A phenylalanine one place from the end of the target chain is the landmark of this site, and the starting antibody surrounds it with aromatic and aliphatic side chains. The target is an antitoxin Xre/MbcA/ParS-like toxin-binding domain-containing protein. All structures and effects on binding described here come from computation, not experiment.

Target sequence: MTTKPLAEMYEELKQLRREGDSAGLDALVRKAMGMGIPGLPESPAGFVRQLDIRALAERVFGDPARAEGWLNRPNTSLSGQRPADLLHDDLGAAVVRETLEQIDHGIFA

Starting antibody Fv: VH: QVQLVQSGAEVKKPGASVKVSCKAFGYTFTRYAIHWVRQAPGQGLEWVGWILPSNGDTNYAQKFQGRVTMTRDTSISTAYMELSRLRSDDTAVYYCARLHSHGQGFAIWGQGTMVTVSS VL: DIQMTQSPSSVSASVGDRVTIACRASESIDWFLNWYQQRPGKAPQLLIYAADSLYSGVPSRFSGSGSGTDFTLTINSLQPEDFATYYCQQGDDGPGTFGGGTKLEIK

Here is the predicted structure of the unmutated complex.
Amino acid sequence: MTTKPLAEMYEELKQLRREGDSAGLDALVRKAMGMGIPGLPESPAGFVRQLDIRALAERVFGDPARAEGWLNRPNTSLSGQRPADLLHDDLGAAVVRETLEQIDHGIFA
Amino acid sequence: QVQLVQSGAEVKKPGASVKVSCKAFGYTFTRYAIHWVRQAPGQGLEWVGWILPSNGDTNYAQKFQGRVTMTRDTSISTAYMELSRLRSDDTAVYYCARLHSHGQGFAIWGQGTMVTVSS
Amino acid sequence: DIQMTQSPSSVSASVGDRVTIACRASESIDWFLNWYQQRPGKAPQLLIYAADSLYSGVPSRFSGSGSGTDFTLTINSLQPEDFATYYCQQGDDGPGTFGGGTKLEIK
Repeated sequence: MTTKPLAEMYEELKQLRREGDSAGLDALVRKAMGMGIPGLPESPAGFVRQLDIRALAERVFGDPARAEGWLNRPNTSLSGQRPADLLHDDLGAAVVRETLEQIDHGIFA
Repeated sequence: QVQLVQSGAEVKKPGASVKVSCKAFGYTFTRYAIHWVRQAPGQGLEWVGWILPSNGDTNYAQKFQGRVTMTRDTSISTAYMELSRLRSDDTAVYYCARLHSHGQGFAIWGQGTMVTVSS
Repeated sequence: DIQMTQSPSSVSASVGDRVTIACRASESIDWFLNWYQQRPGKAPQLLIYAADSLYSGVPSRFSGSGSGTDFTLTINSLQPEDFATYYCQQGDDGPGTFGGGTKLEIK
């Protein structure tokens, strides 16, 4: 699920990370979890992981709508799973990140 | 100006090998995979495989597995495709190509290398 | 592997005509579909990427549409230089397969 509040939280997350504000980052994660967004992980690291991957996809495809479409479509390289469904843990996110990096290097999506 | 320049035409006998080169200009060679696509006379386009120049990783179409070897020399920005145990039906123009940024569409093609296999 | 089927295999048309060429994927490839033009003796040239995005320098009379499994290339008001062979190609899965081609001939 993508909303205007999530995009704003992503920008805030980047600022907090630049400042080294771990308390502010923890508060941002609690706010996001309180919004009841489906598929968000329970931890600050999990939340950051999901937003980092979504931002990477947007950079790779050069278009937010295409990135979102790719994340939510079954993918043969992922055994028919949707990339977005793999983002709830570190292993799944690493697989999705590797796939996005391959696309970024001119390998088929 | 982004460009791929290939080696010249080759004539080979059945059973021999051929090695085609593809030199990249105008971009960071190690940044993008080089794909190889061939076209037999009067026929369509057939993907052969890719090589990622940064680390040498390859992926070959199953039809060519065991007969094709792709390599690169990053010091001269050149990719190579070697096809062994040639047959007459390997007669084709062999192209190297690079995808558009963001992994979409072959925007840059070499001029092609005709490989003729005949006795 | 994903099979790409083009139709028709050839089409005859006159300058000024509107032509459509179809491409069907054996399974969904979302929007990962590219179109190429190939003139005799030349390397293929990219026309359309991501199903409907016009590549730089390609005339606006070319357009692409579709998603999932069914895709169309449309050429409005054919010009003499448009008589060539056209290929679709899926970029969604590993081998990057091409359709069989559609030869556009002068009537």

Antibody residues are marked HC (heavy chain) or LC (light chain) and numbered sequentially along each chain; unmarked residues belong to the target. Each variant is compared with the parent sequence, the best design so far.

With HC R31->Y + HC Y32->R + LC S53->F + LC P95->L, the modelled interaction gets weaker. In the parent sequence, HC R31 forms a salt bridge with D104 and LC S53 hydrogen-bonds to R66. Aromatic replacements probably sacrifice these polar pairings, although the variant has no reliable structure to confirm it.

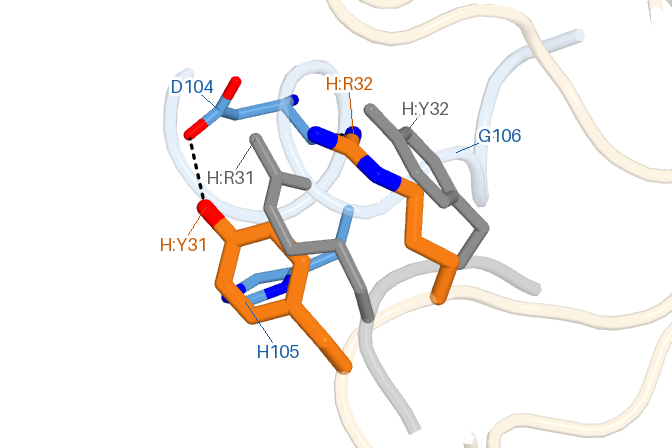
HC R31->Y + HC Y32->R beside D104, H105 and G106, with old side chains gray, new ones orange and target residues blue. These views use one predicted model apiece and draw its polar contacts as dashes; some don't hold up in repeat predictions, and the text doesn't count them.

HC H102->F + LC P95->V also weakens the modelled interaction. The histidine, in CDR-H3, only grazes R59 to G62, and the proline, in CDR-L3, brushes F108. Such marginal contacts leave the loss unexplained.

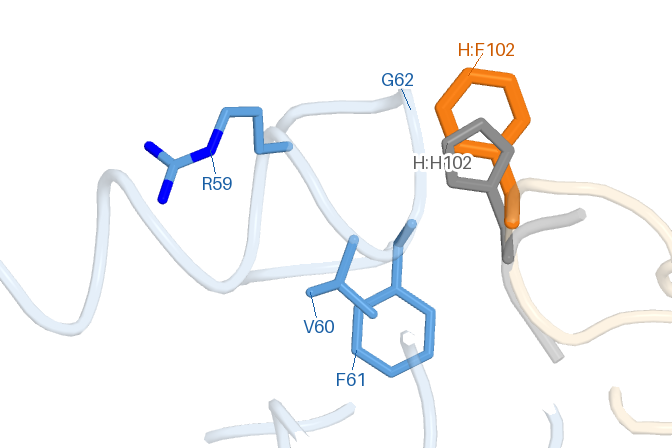
HC H102->F beside target residues R59 to G62.

HC L99->I + HC G103->L + LC A50->V + LC G96->E leaves the modelled interaction about the same. HC L99 rests against G106 and F108, and LC A50 against R66. Both positions stay nonpolar, which may account for the tolerance, but the new geometry is uncertain and the replacements are not kept.

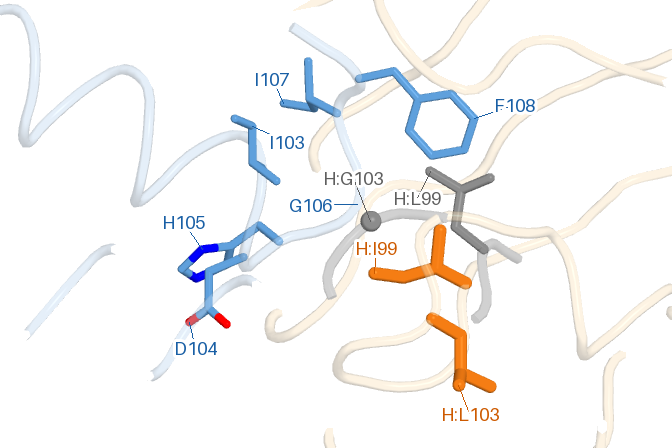
HC L99->I + HC G103->L alongside target residues I103 to F108.

Predicted binding is likewise little changed by HC N55->K + HC H102->V + LC W31->F + LC G94->Q. Of the original residues, only LC W31 makes substantial contact, lying against F61 and R66. Phenylalanine might preserve part of that, though its placement is unresolved. The parent sequence stands.

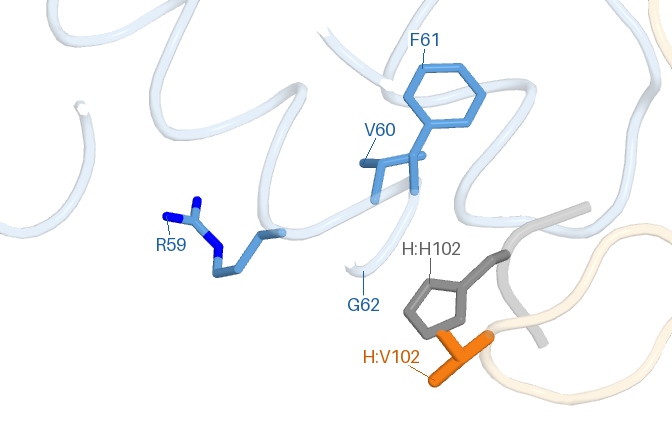
HC H102->V with target residues R59 to G62.

After HC L99->Q + HC Q104->D + LC F32->V + LC G96->E, the modelled interaction is weaker. LC F32 normally nestles against F61, W70 and A109, a surface valine is probably too small to cover. Added polarity near F108 may also hurt, though no dependable structure supports either inference.

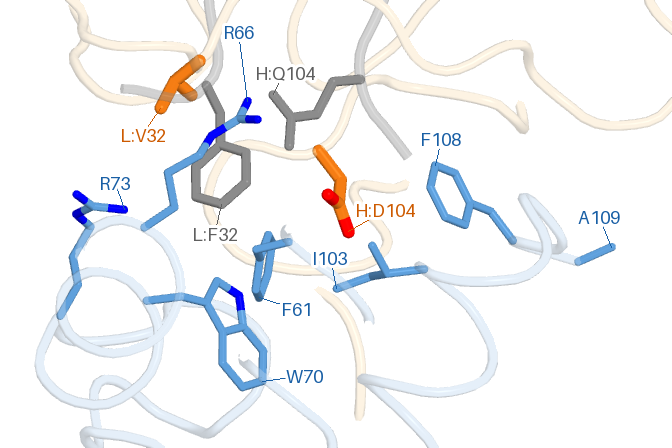
LC F32->V + HC Q104->D among target residues including F61, W70 and A109.

HC H102->K + LC Y55->H gives a weaker modelled interaction. HC H102 is peripheral, LC Y55 has no stable target partner, and the variant cannot be placed with confidence, so the cause is unclear.

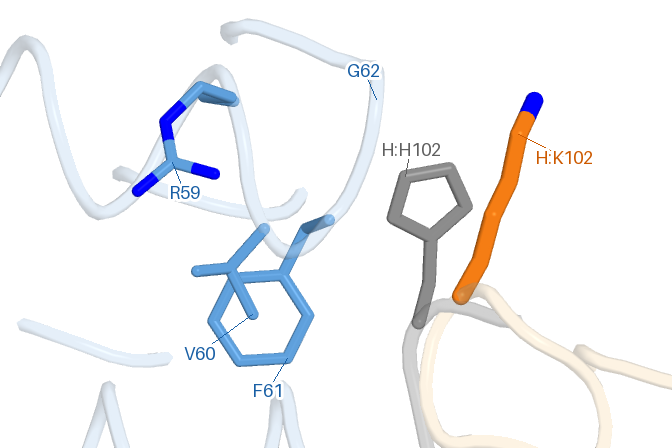
HC H102->K near target residues R59 to G62.

The pair HC W50->M + HC H102->W weakens predicted binding too. HC W50, in CDR-H2, offers I107 a broad ring that flexible methionine may imitate poorly. Without a trustworthy structure, the extra bulk at HC 102 remains another candidate.

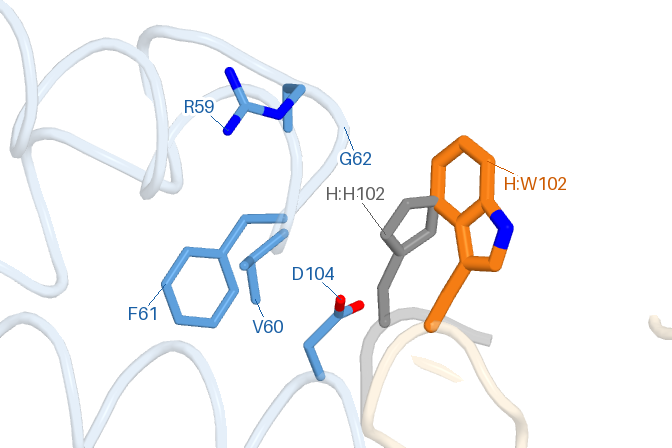
HC H102->W with target residues R59 to G62 and D104.

With HC Y32->R + HC L99->Q, the modelled interaction again gets weaker. The tyrosine skims D104 to G106, while the leucine supports G106 and F108. The new contacts are uncertain, but a polar amide is plausibly a poor neighbour for the F108 ring.

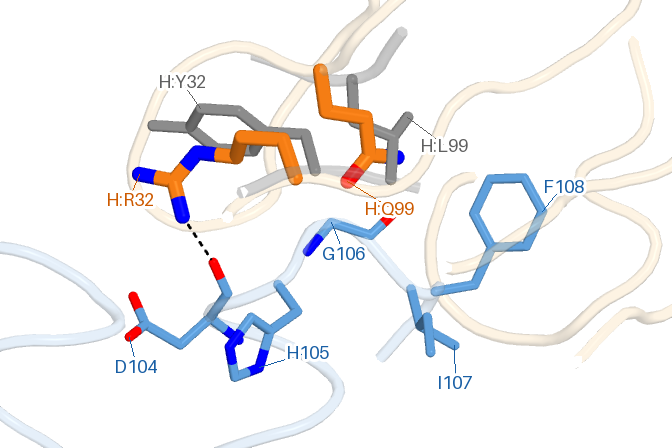
HC Y32->R + HC L99->Q beside target residues D104 to F108.

LC D30->G + LC D93->K makes the modelled interaction stronger. Glycine gives up the CDR-L1 salt bridge to R73, while lysine keeps the CDR-L3 contact with T76 but brings a positive charge close to R73. These changes do not explain a gain. However, LC D92 pairs with R73 in this variant, so the other aspartates may be dispensable. Both replacements enter the parent sequence.

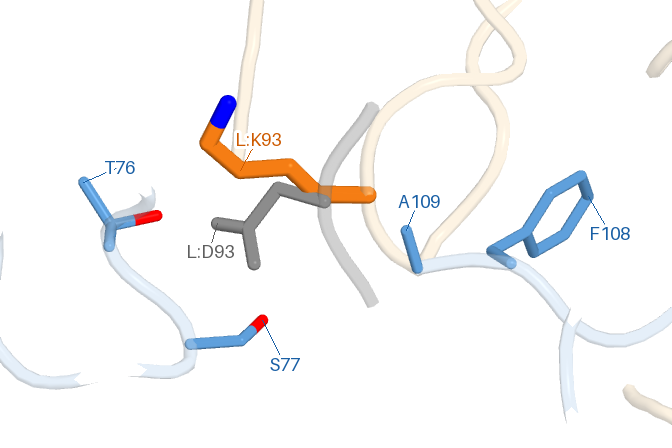
LC D93->K with target residues T76, S77, F108 and A109.

HC R31->K + HC H102->V weakens the modelled interaction. Lysine retains the charge of HC R31 yet loses its salt bridge and hydrogen bond to D104, suggesting that arginine's reach and forked tip matter. Valine also loses the hydrogen bond that HC H102 now makes to the R59 backbone, so either replacement could be responsible.

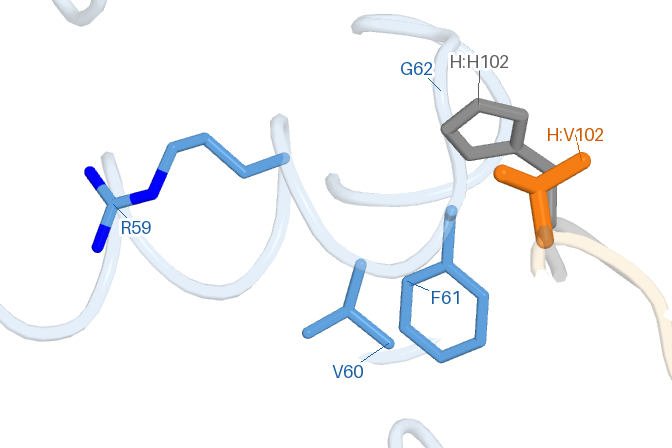
HC H102->V beside target residues R59 to G62.

For LC W31->F + LC D92->L, the result is a weaker modelled interaction. The smaller ring still meets R66 but no longer covers F61. Leucine lies against R73 and makes a backbone hydrogen bond with A109, but forfeits the aspartate's salt bridge to R73. The losses apparently outweigh the gains.

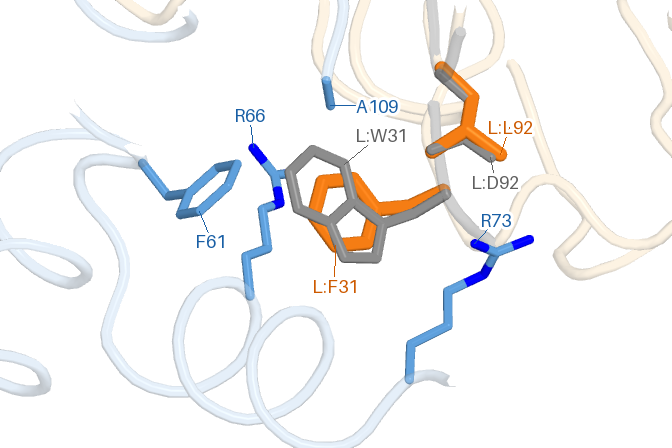
LC W31->F + LC D92->L with target residues F61, R66, R73 and A109.

With HC L99->V + HC Q104->M, the modelled interaction gets stronger. Valine maintains leucine's contact with G106. Glutamine has no lasting partner, whereas methionine settles against I103, G106, I107 and F108. A flexible, nonpolar side chain suits this hydrophobic tail and offers a plausible explanation, although neither CDR-H3 replacement is tested alone. Both are carried forward.

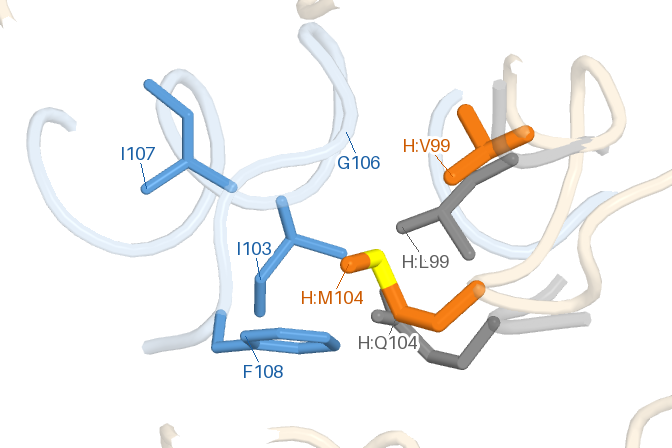
HC L99->V + HC Q104->M beside target residues I103, G106, I107 and F108.

HC H102->Q + LC W31->Y + LC D52->W + LC G94->F makes the modelled interaction much weaker. In the parent sequence, LC W31 lies against F61 and R66 and hydrogen-bonds to the R66 backbone, while LC D52 balances that arginine's charge. Disrupting this arrangement is a likely cost, and bulk at LC 94 might crowd F108, but no reliable structure emerges.

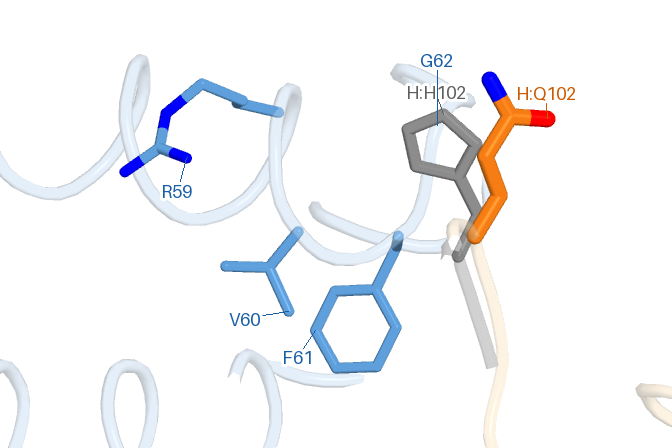
HC H102->Q near target residues R59 to G62.

HC Y32->L + LC W31->I also weakens predicted binding sharply. Leucine preserves the contact with H105, but isoleucine, though still touching R66, loses F61 and the hydrogen bond to the R66 backbone. Elsewhere, HC M104 slips away from G106 and I107, and HC H102 releases R59. The pattern suggests that tryptophan's large ring and hydrogen-bond donor are hard to replace.

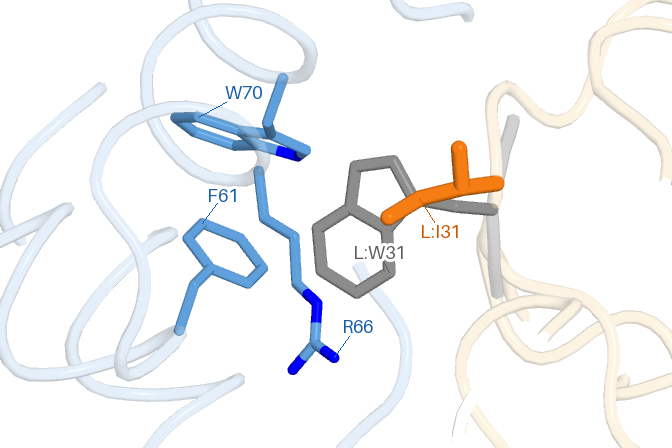
LC W31->I with target residues F61, R66 and W70.

After HC L52->F + HC H102->K + HC A107->D + LC Y55->H, the modelled interaction is stronger. Phenylalanine meets H105 and I107, as leucine does. Lysine loses histidine's hydrogen bond to the R59 backbone, and neither HC 107 nor LC 55 engages the target steadily. The gains appear nearby: HC S101 bonds to the V60 backbone, the HC R31 backbone bonds to H105, and HC V99 reaches F108.

The loops may therefore be settling differently. Because HC H102->K + LC Y55->H is unfavorable in the starting design, the benefit probably depends on the other replacements or on the changed background. All four join the parent sequence.

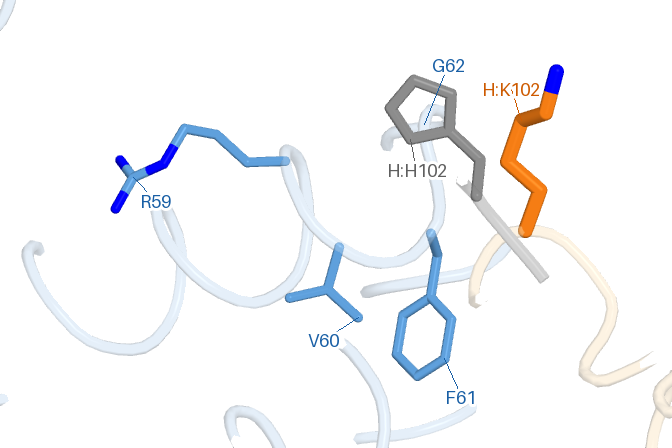
HC H102->K alongside target residues R59 to G62.

HC M104->L + LC G30->E leaves the modelled interaction much weaker. Branched leucine keeps I103, G106 and F108 but misses I107. Glutamate restores a salt bridge to R73, yet LC W31 and LC A50 lose their hydrogen bonds with R66. Either replacement may be at fault, and an added salt bridge is evidently no guarantee of improvement.

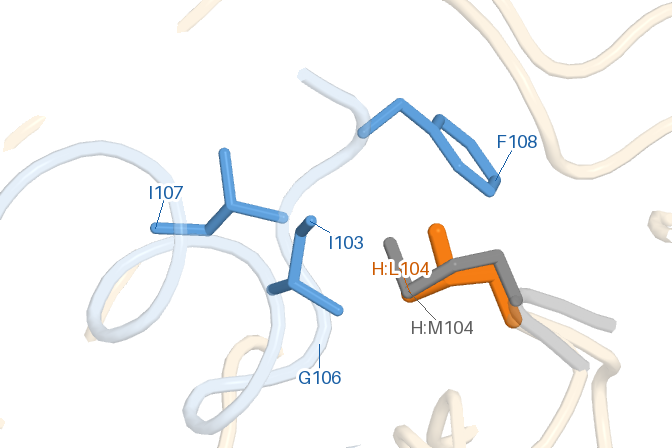
HC M104->L beside target residues I103, G106, I107 and F108.

The best design thus carries HC L52->F + HC L99->V + HC H102->K + HC Q104->M + HC A107->D + LC D30->G + LC Y55->H + LC D93->K. Its interface is confidently predicted, and its modelled interaction is far stronger than that of the starting design.

Final sequence: VH: QVQLVQSGAEVKKPGASVKVSCKAFGYTFTRYAIHWVRQAPGQGLEWVGWIFPSNGDTNYAQKFQGRVTMTRDTSISTAYMELSRLRSDDTAVYYCARVHSKGMGFDIWGQGTMVTVSS VL: DIQMTQSPSSVSASVGDRVTIACRASESIGWFLNWYQQRPGKAPQLLIYAADSLHSGVPSRFSGSGSGTDFTLTINSLQPEDFATYYCQQGDKGPGTFGGGTKLEIK

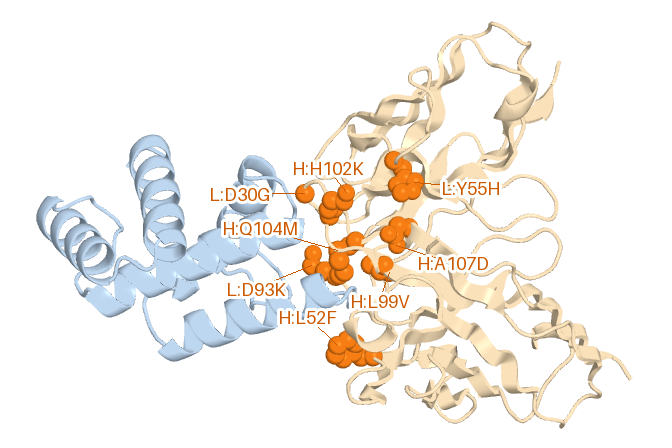
The final complex, with the target pale blue, the antibody pale orange and side chains that differ from the start as orange spheres.

Against this target, the predictions favor a largely nonpolar cradle for the tail from I103 to F108: aromatic rings at HC W50, HC F52 and HC F106, compact HC V99 and flexible HC M104. Polar contacts position the tail, with HC R31 pairing with D104, and HC A33 and HC H35 bonding to the target backbone. On the light chain, they favor large aromatics at LC W31 and LC F32 over F61, acidic LC D52 and polar LC S53 at R66, and acidic LC D92 at R73.

Since replacements always come in groups, the cautions are provisional. The predictions argue against shrinking those light-chain aromatics, placing glutamine at HC 99, returning an acid to LC 30, or assuming that lysine can stand in for HC R31 or leucine for HC M104.